# Reshaping a minibinder's interface with a plasmid stabilization protein

The target is a plasmid stabilization protein from Cytophagales, or possibly one domain of it.

Target sequence: MKIQSHGSFERDLKKLPDAVLDEIEKIYVAIEEAQSLNDLTYSVRKMEGNKKLKAFRLRLGENSDYRIGFYLEGDTVVLSRILNRKDIYKKFPPKK

Its site is mostly helical. Phe9, Leu13, Leu21, Ile24, Tyr28 and Val29 offer hydrophobic surface, while Asp18, Asp22, Glu23 and Glu25 form an acidic patch, with Lys26 nearby. The binder is an 88-residue minibinder that meets this site with its second and fourth helices.

Starting binder: PEELRELLKEAENFDPDSVESIVFKLGVFIRAARKEKDPEERKEILSLLLKAQKFMDKREDIIAENRLANFFYDRFRRRLKKAEEAEQ

This is the structural model for those sequences.
Amino acid sequence: MKIQSHGSFERDLKKLPDAVLDEIEKIYVAIEEAQSLNDLTYSVRKMEGNKKLKAFRLRLGENSDYRIGFYLEGDTVVLSRILNRKDIYKKFPPKK
Amino acid sequence: PEELRELLKEAENFDPDSVESIVFKLGVFIRAARKEKDPEERKEILSLLLKAQKFMDKREDIIAENRLANFFYDRFRRRLKKAEEAEQ
């Protein structure tokens, strides 16, 4: 799948431990190689929000406290946030 | 090693639209090199990564314009330097 990122994702990166950044590198390559979300071995859940924009969260690793919030637009994954579990529920998707 | 040689060709041919893909793959391979227990295989991986870095550095202007790629490429450079020092 194709990948794009929002500025918010880039800002979130600056606060993350090395181990989380390592997982992000692996996830990026996995998403790029995947043909659909079903090809991913990570836990992915759809979130409520704008019905036109399909919002999802991905759990990093089996026991990770971190989540990637992203949108799916056709075959393009748009990375929006990378936050811990508590913060992703509060901040993603953004409220209008 | 075959995947890494393909990555080296991607870095040499440097497609601006592929800069994130190349940088993230470099990150995966430097992590693999640090875990490689065979010193000859580890040295070979690092040698190929050094060549890839030389190609990527020629295009630092394009990398700097992509904030995501720039963040992870800086990380890759630091890790590669550290891995070289460990191989003394």

All structures and effects described here come from computation, and none has been measured in an experiment. Each variant is built on, and compared with, the best design so far, which I call the parent sequence.

## The acidic patch and helix 2

The first variant has isoleucine in place of Val28 and asparagine in place of Arg75. From the prediction, it seems to bind far less strongly than the parent sequence. Binder Ile28 settles against target Val29, which valine only grazes. Binder Arg75, however, forms salt bridges with target Asp18, Asp22 and Glu25, hydrogen-bonds to the Asp18 backbone and lies against Leu21, whereas the short asparagine merely brushes Asp18 and Glu25. That loss is the likelier cause, though the replacements are not tested separately. Neither is kept.

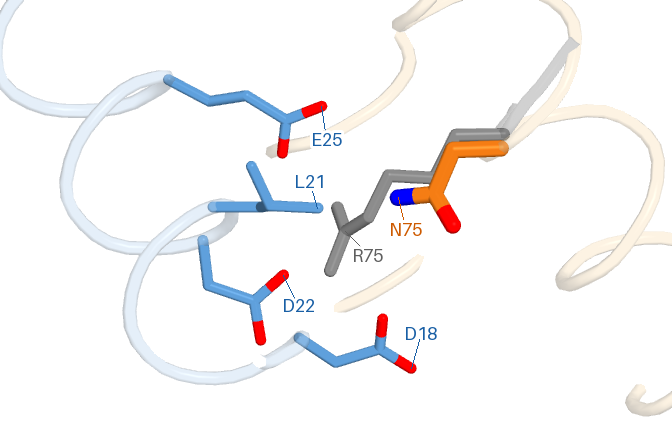
Asparagine in place of Arg75, with the old side chain gray, the new one orange, and target Asp18, Leu21, Asp22 and Glu25 blue. Throughout, dashed lines are the polar contacts of just the one model drawn; the description keeps to bonds found in a majority of the models.

Next is methionine in place of Phe24. If I had to sum up the prediction in a word, it would be better. Both side chains rest against target Glu25 and Tyr28, and binder Val28 now also reaches target Lys26. The flexible methionine may fit this surface more comfortably than a rigid ring while staying hydrophobic. This variant becomes the parent sequence.

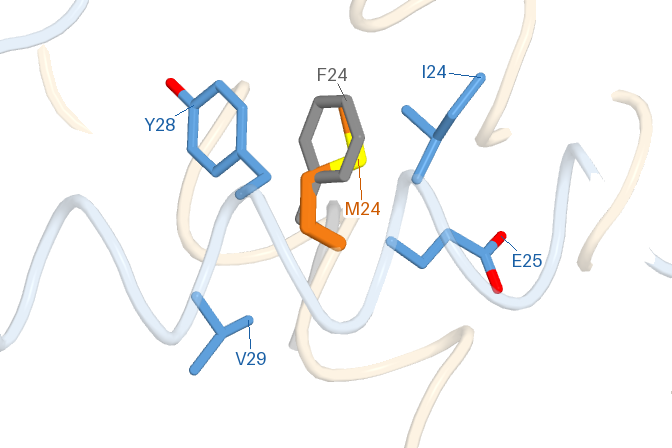
Methionine in place of Phe24, beside target Ile24, Glu25, Tyr28 and Val29.

The binder bearing valine in place of Glu20 is predicted to engage the target about as tightly as the parent sequence does. Glutamate both touches target Tyr28 and hydrogen-bonds to it, while valine keeps only the touch. The bond appears to add little, perhaps because water competes for it. Glu20 stays.

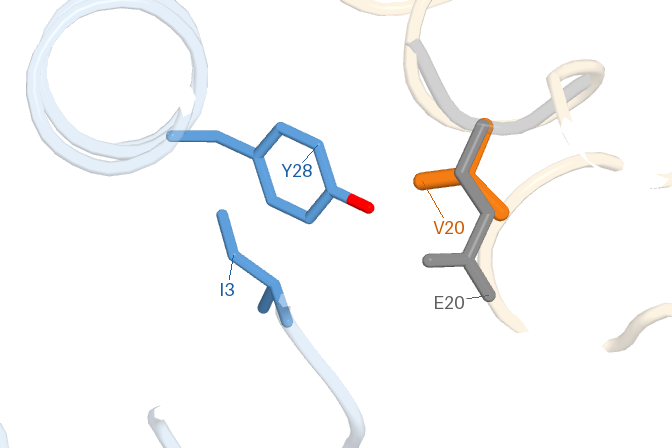
Valine in place of Glu20, near target Ile3 and Tyr28.

With lysine in place of Arg31, the binder is expected to associate about as readily as the parent sequence. Arginine leans on target Asp22 and pairs with Glu23, but sits near the positive Lys26. The new lysine pairs with Asp22 and avoids that like charge. It looks like an even trade, and it is not carried forward.

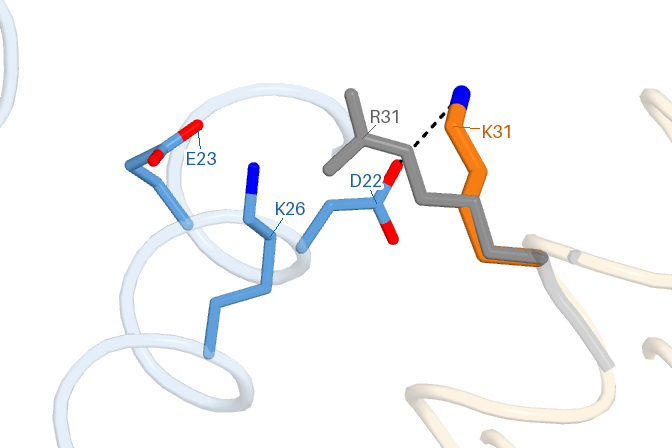
Lysine in place of Arg31, with target Asp22, Glu23 and Lys26.

A quick pass on asparagine in place of Met24 together with lysine in place of Arg75: the pair seems to hurt modelled binding badly. Binder Asn24 still meets target Glu25 and Tyr28, but with a polar amide. Lys75 retains salt bridges to target Asp22 and Glu25, while losing the bridge and backbone hydrogen bond to Asp18. Binder Arg79 picks up Asp18, and Val28 leaves target Glu25. Poorer hydrophobic cover, a poorer fit in the acidic patch, or both could be responsible. Both replacements are dropped.

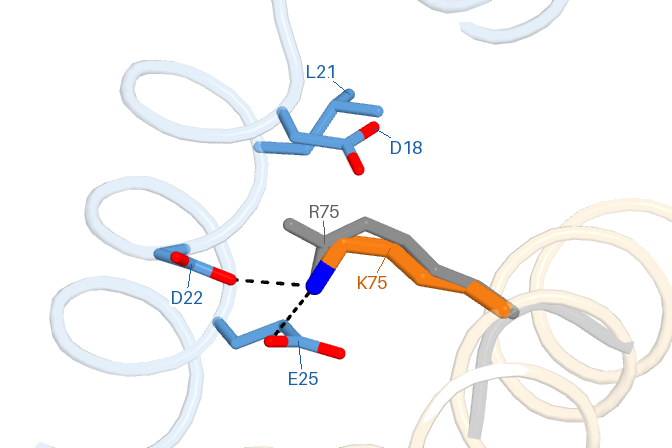
Lysine in place of Arg75, among target Asp18, Leu21, Asp22 and Glu25.

## The hydrophobic surface and target Tyr28

Within the binder, tyrosine in place of Arg31 plus tryptophan in place of Phe72 lowers predicted affinity. Tyr31 gives up the salt bridge to target Glu23 and hydrogen-bonds to Lys26. Trp72 covers the same target residues as phenylalanine: Leu13, Leu21, Ile24 and Glu25. Meanwhile, binder Leu68 shifts from target Phe9 to Glu10, and Glu20 no longer rests against target Tyr28. The larger ring may crowd the site, but its effect cannot be separated from the tyrosine's. The parent sequence stands.

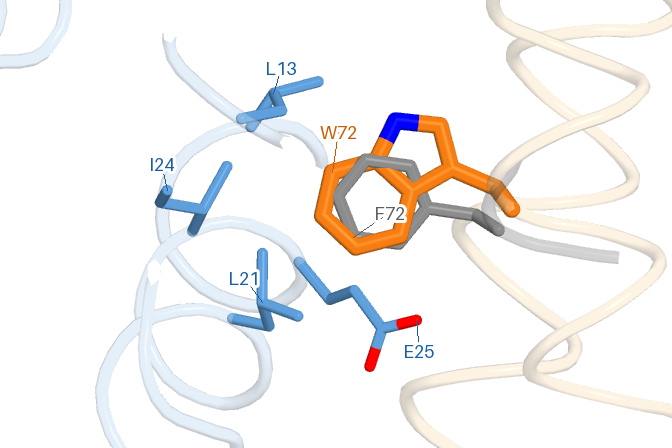
Tryptophan in place of Phe72, against target Leu13, Leu21, Ile24 and Glu25.

Another variant carries tyrosine in place of Lys25 and glutamate in place of Leu68. In the model, it seems to bind far less strongly than the parent sequence. Where Lys25 only skims the target, tyrosine contacts Val29 and hydrogen-bonds to Glu33. Binder Glu68 loses leucine's contact with target Phe9, instead bonding to Ser5 and lying against Glu10 and Leu13. Binder Val28 also loses target Glu25 and Lys26, and binder Lys35 approaches that same lysine. A carboxylate between a hydrophobic residue and another acid is plausibly costly, despite the new hydrogen bonds. Neither replacement is retained.

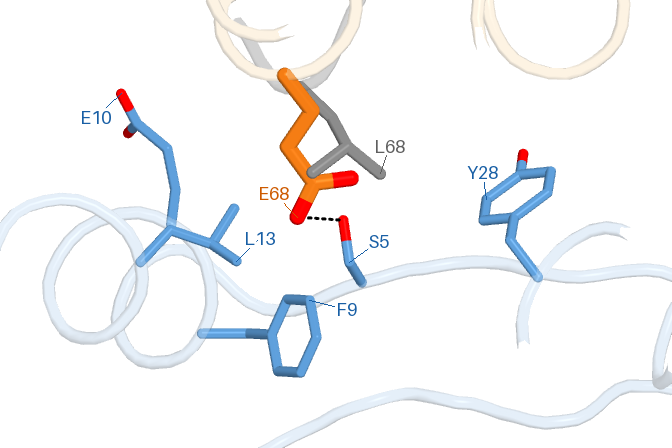
Glutamate in place of Leu68, with target Ser5, Phe9, Glu10, Leu13 and Tyr28.

For glycine in place of Glu20, my one-word summary of the prediction is neutral. The hydrogen bond to target Tyr28 disappears, along with nearly all contact from this position. Binder Leu68 now reaches Tyr28 and binder Lys25 meets target Val29, while Val28 lets go of target Lys26. These adjustments may offset the missing side chain, or there may be little to offset. The parent sequence is unchanged.

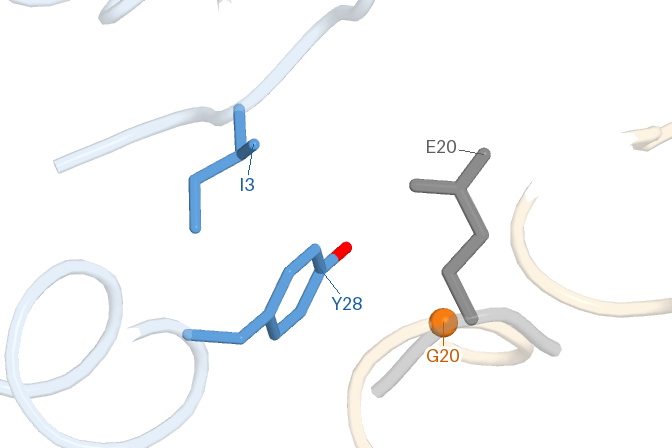
Glycine in place of Glu20, near target Ile3 and Tyr28.

The binder bearing leucine in place of Phe72 and isoleucine in place of Arg75 is computed to engage far less tightly than the parent sequence. No reliable bound arrangement emerges, so there are no new contacts to interpret. Chemically, the pair shrinks a hydrophobic side chain and removes a polar partner of the acidic patch, which could explain the result. It is discarded.

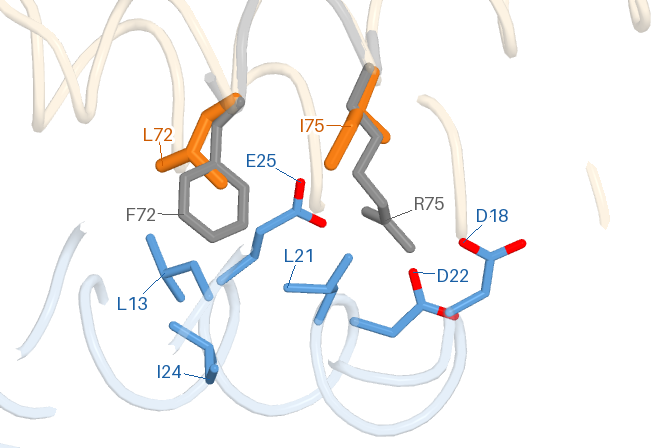
Isoleucine in place of Arg75 and leucine in place of Phe72, laid onto the earlier design's pose beside target Leu13, Asp18, Leu21, Asp22, Ile24 and Glu25.

With tyrosine in place of Glu20, the binder is expected to associate far less readily than the parent sequence. Tyrosine touches target Tyr28 without hydrogen-bonding to it, but valine and glycine lose that bond harmlessly. The contacts therefore do not explain the drop, although the ring's bulk is a possible cause. Glu20 remains.

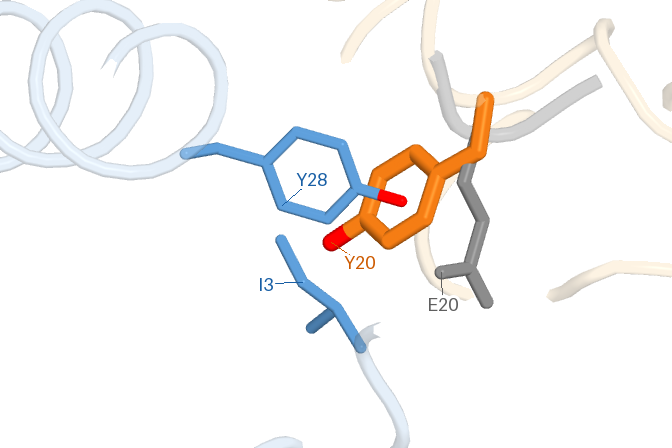
Tyrosine in place of Glu20, beside target Ile3 and Tyr28.

A quick look at asparagine in place of Glu20: it seems neutral for predicted binding. Asparagine also contacts target Tyr28 without the hydrogen bond, supporting the idea that modest size matters more here than charge. It is not adopted.

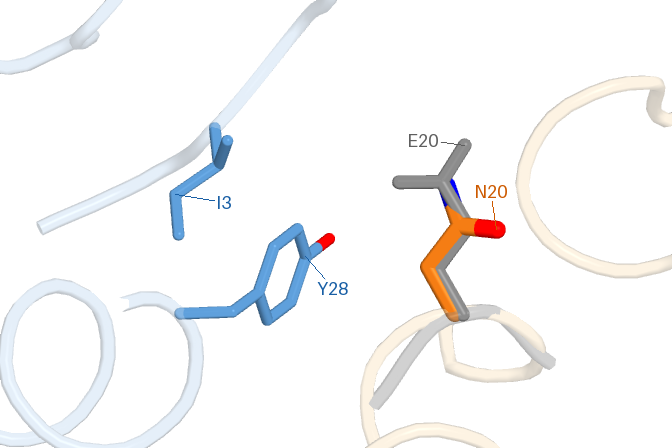
Asparagine in place of Glu20, with target Ile3 and Tyr28.

## Along helix 4 and across to helix 2

Putting glutamate in place of Arg67 and lysine in place of Arg79 leaves computed affinity about the same. Binder position 67 still touches target Glu10, now with a like charge. Lys79 preserves the salt bridge to target Asp22 and adds one to Asp18. A penalty and a gain may cancel, or both may be small. Neither replacement goes forward.

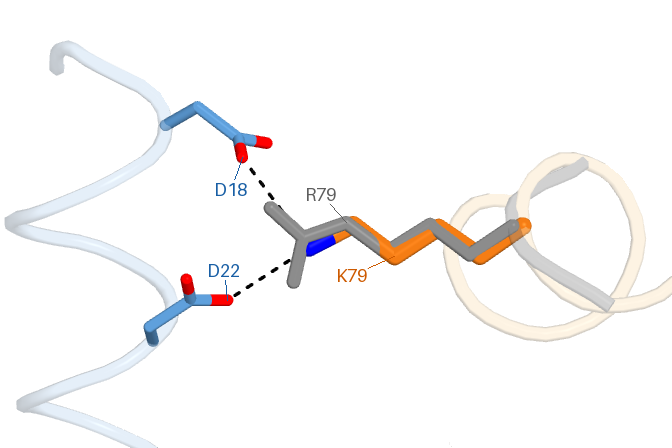
Lysine in place of Arg79, facing target Asp18 and Asp22.

The variant with only leucine in place of Phe72 seems, by prediction, to bind about as strongly as the parent sequence. Leucine keeps target Leu13 but loses Leu21, Ile24 and Glu25. Possibly in compensation, binder Leu68 gains target Glu10 and Leu13, and binder Glu20 exchanges its packing against target Tyr28 for a hydrogen bond to Ser5. This points to Ile75, alone or in combination, as the problem in the earlier pair. Phe72 stays.

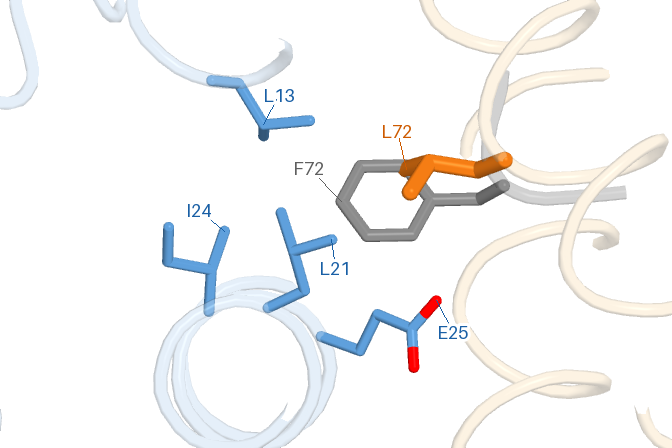
Leucine in place of Phe72, with target Leu13, Leu21, Ile24 and Glu25.

Now take glutamine in place of Phe29 with histidine in place of Arg75. In a word, the prediction is better. Neither residue at binder position 29 makes lasting contact with the target. His75 gives up arginine's salt bridges, but nestles against target Asp18 and Leu21 and hydrogen-bonds to Asp22, while binder Arg79 takes over pairing with Glu25. Binder Val28 and Arg31 lose touch with target Lys26 and Asp22, respectively.

A compact polar ring may suit this spot when a neighbour supplies the positive charge. Gln29 could also act indirectly, so the credit belongs to the pair. Both enter the parent sequence.

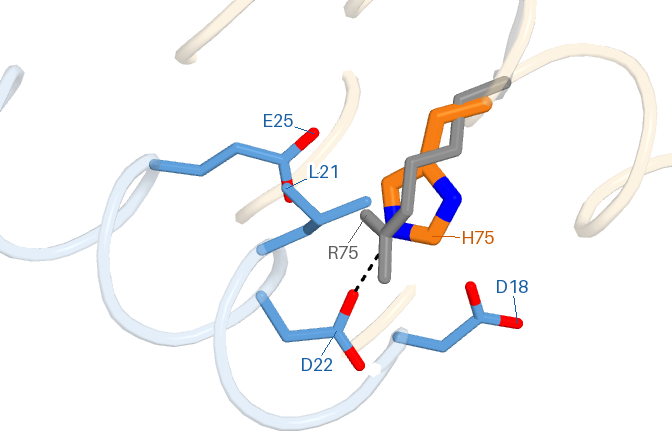
Histidine in place of Arg75, among target Asp18, Leu21, Asp22 and Glu25.

The binder bearing histidine in place of Arg31 and tyrosine in place of Phe71 is modelled to engage about as tightly as this new parent sequence. His31 loses the salt bridge to target Glu23 but replaces a like-charge encounter with a hydrogen bond to Lys26. Tyr71 keeps phenylalanine's contacts with target Leu13, Lys14 and Leu21, and bonds to the Leu13 backbone. Binder Val28 regains target Lys26, but binder Glu3 and Lys35 approach like charges on target Glu33 and Lys26. Gains and costs may balance, and the pair is not kept.

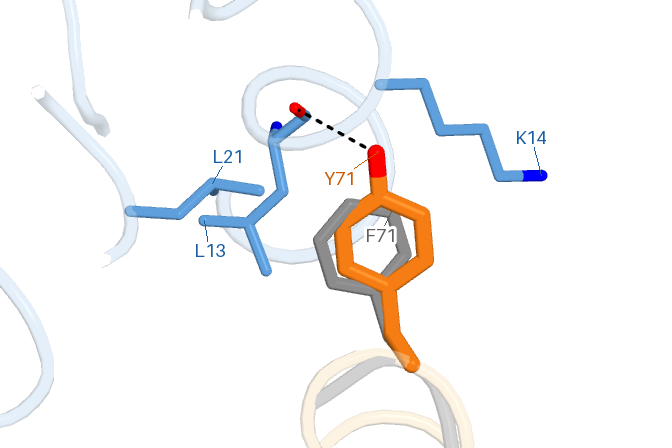
Tyrosine in place of Phe71, against target Leu13, Lys14 and Leu21.

Aspartate in place of Glu20 does not appreciably alter the binder's predicted affinity. The shorter acid rests against target Tyr28 instead of hydrogen-bonding to it, again suggesting that the bond is dispensable. Glu20 is retained.

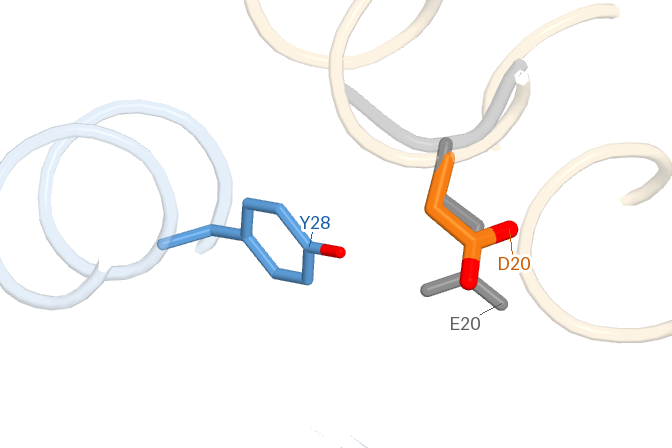
Aspartate in place of Glu20, beside target Tyr28.

## The interface as a whole

The best design overall has methionine in place of Phe24, glutamine in place of Phe29 and histidine in place of Arg75. It is predicted to bind better than the starting binder, and its interface is modelled with confidence.

Final binder: PEELRELLKEAENFDPDSVESIVMKLGVQIRAARKEKDPEERKEILSLLLKAQKFMDKREDIIAENRLANFFYDHFRRRLKKAEEAEQ

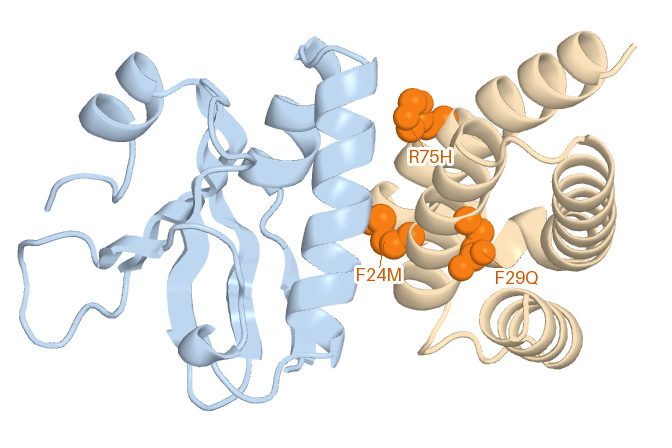
The whole final complex, with the target pale blue, the binder pale orange, and side chains that differ from the start as orange spheres.

On helix 4, the predictions favor hydrophobic side chains at binder positions 68, 71 and 72, covering target Phe9, Leu13, Leu21 and Ile24. Leucine is tolerated at 72, and tyrosine appears acceptable at 71. Over the acidic patch, they favor His75, tested only together with Gln29, backed by a positive residue at 79 that pairs with target Asp22 and Glu25.

On helix 2, they favor flexible, hydrophobic methionine at binder position 24, against target Glu25 and Tyr28. Binder Ser21 hydrogen-bonds to target Glu32, though its importance is untested. Position 31 appears to accept arginine, lysine or histidine, and position 20 accepts varied small or medium side chains.

The clearest thing to avoid is tyrosine at binder position 20. Paired replacements also argue, less directly, against asparagine, lysine or isoleucine at 75, glutamate at 68, asparagine at 24 and tryptophan at 72. Overall, the predictions favor side chains whose size and polarity fit their surroundings over simply adding hydrogen bonds or salt bridges.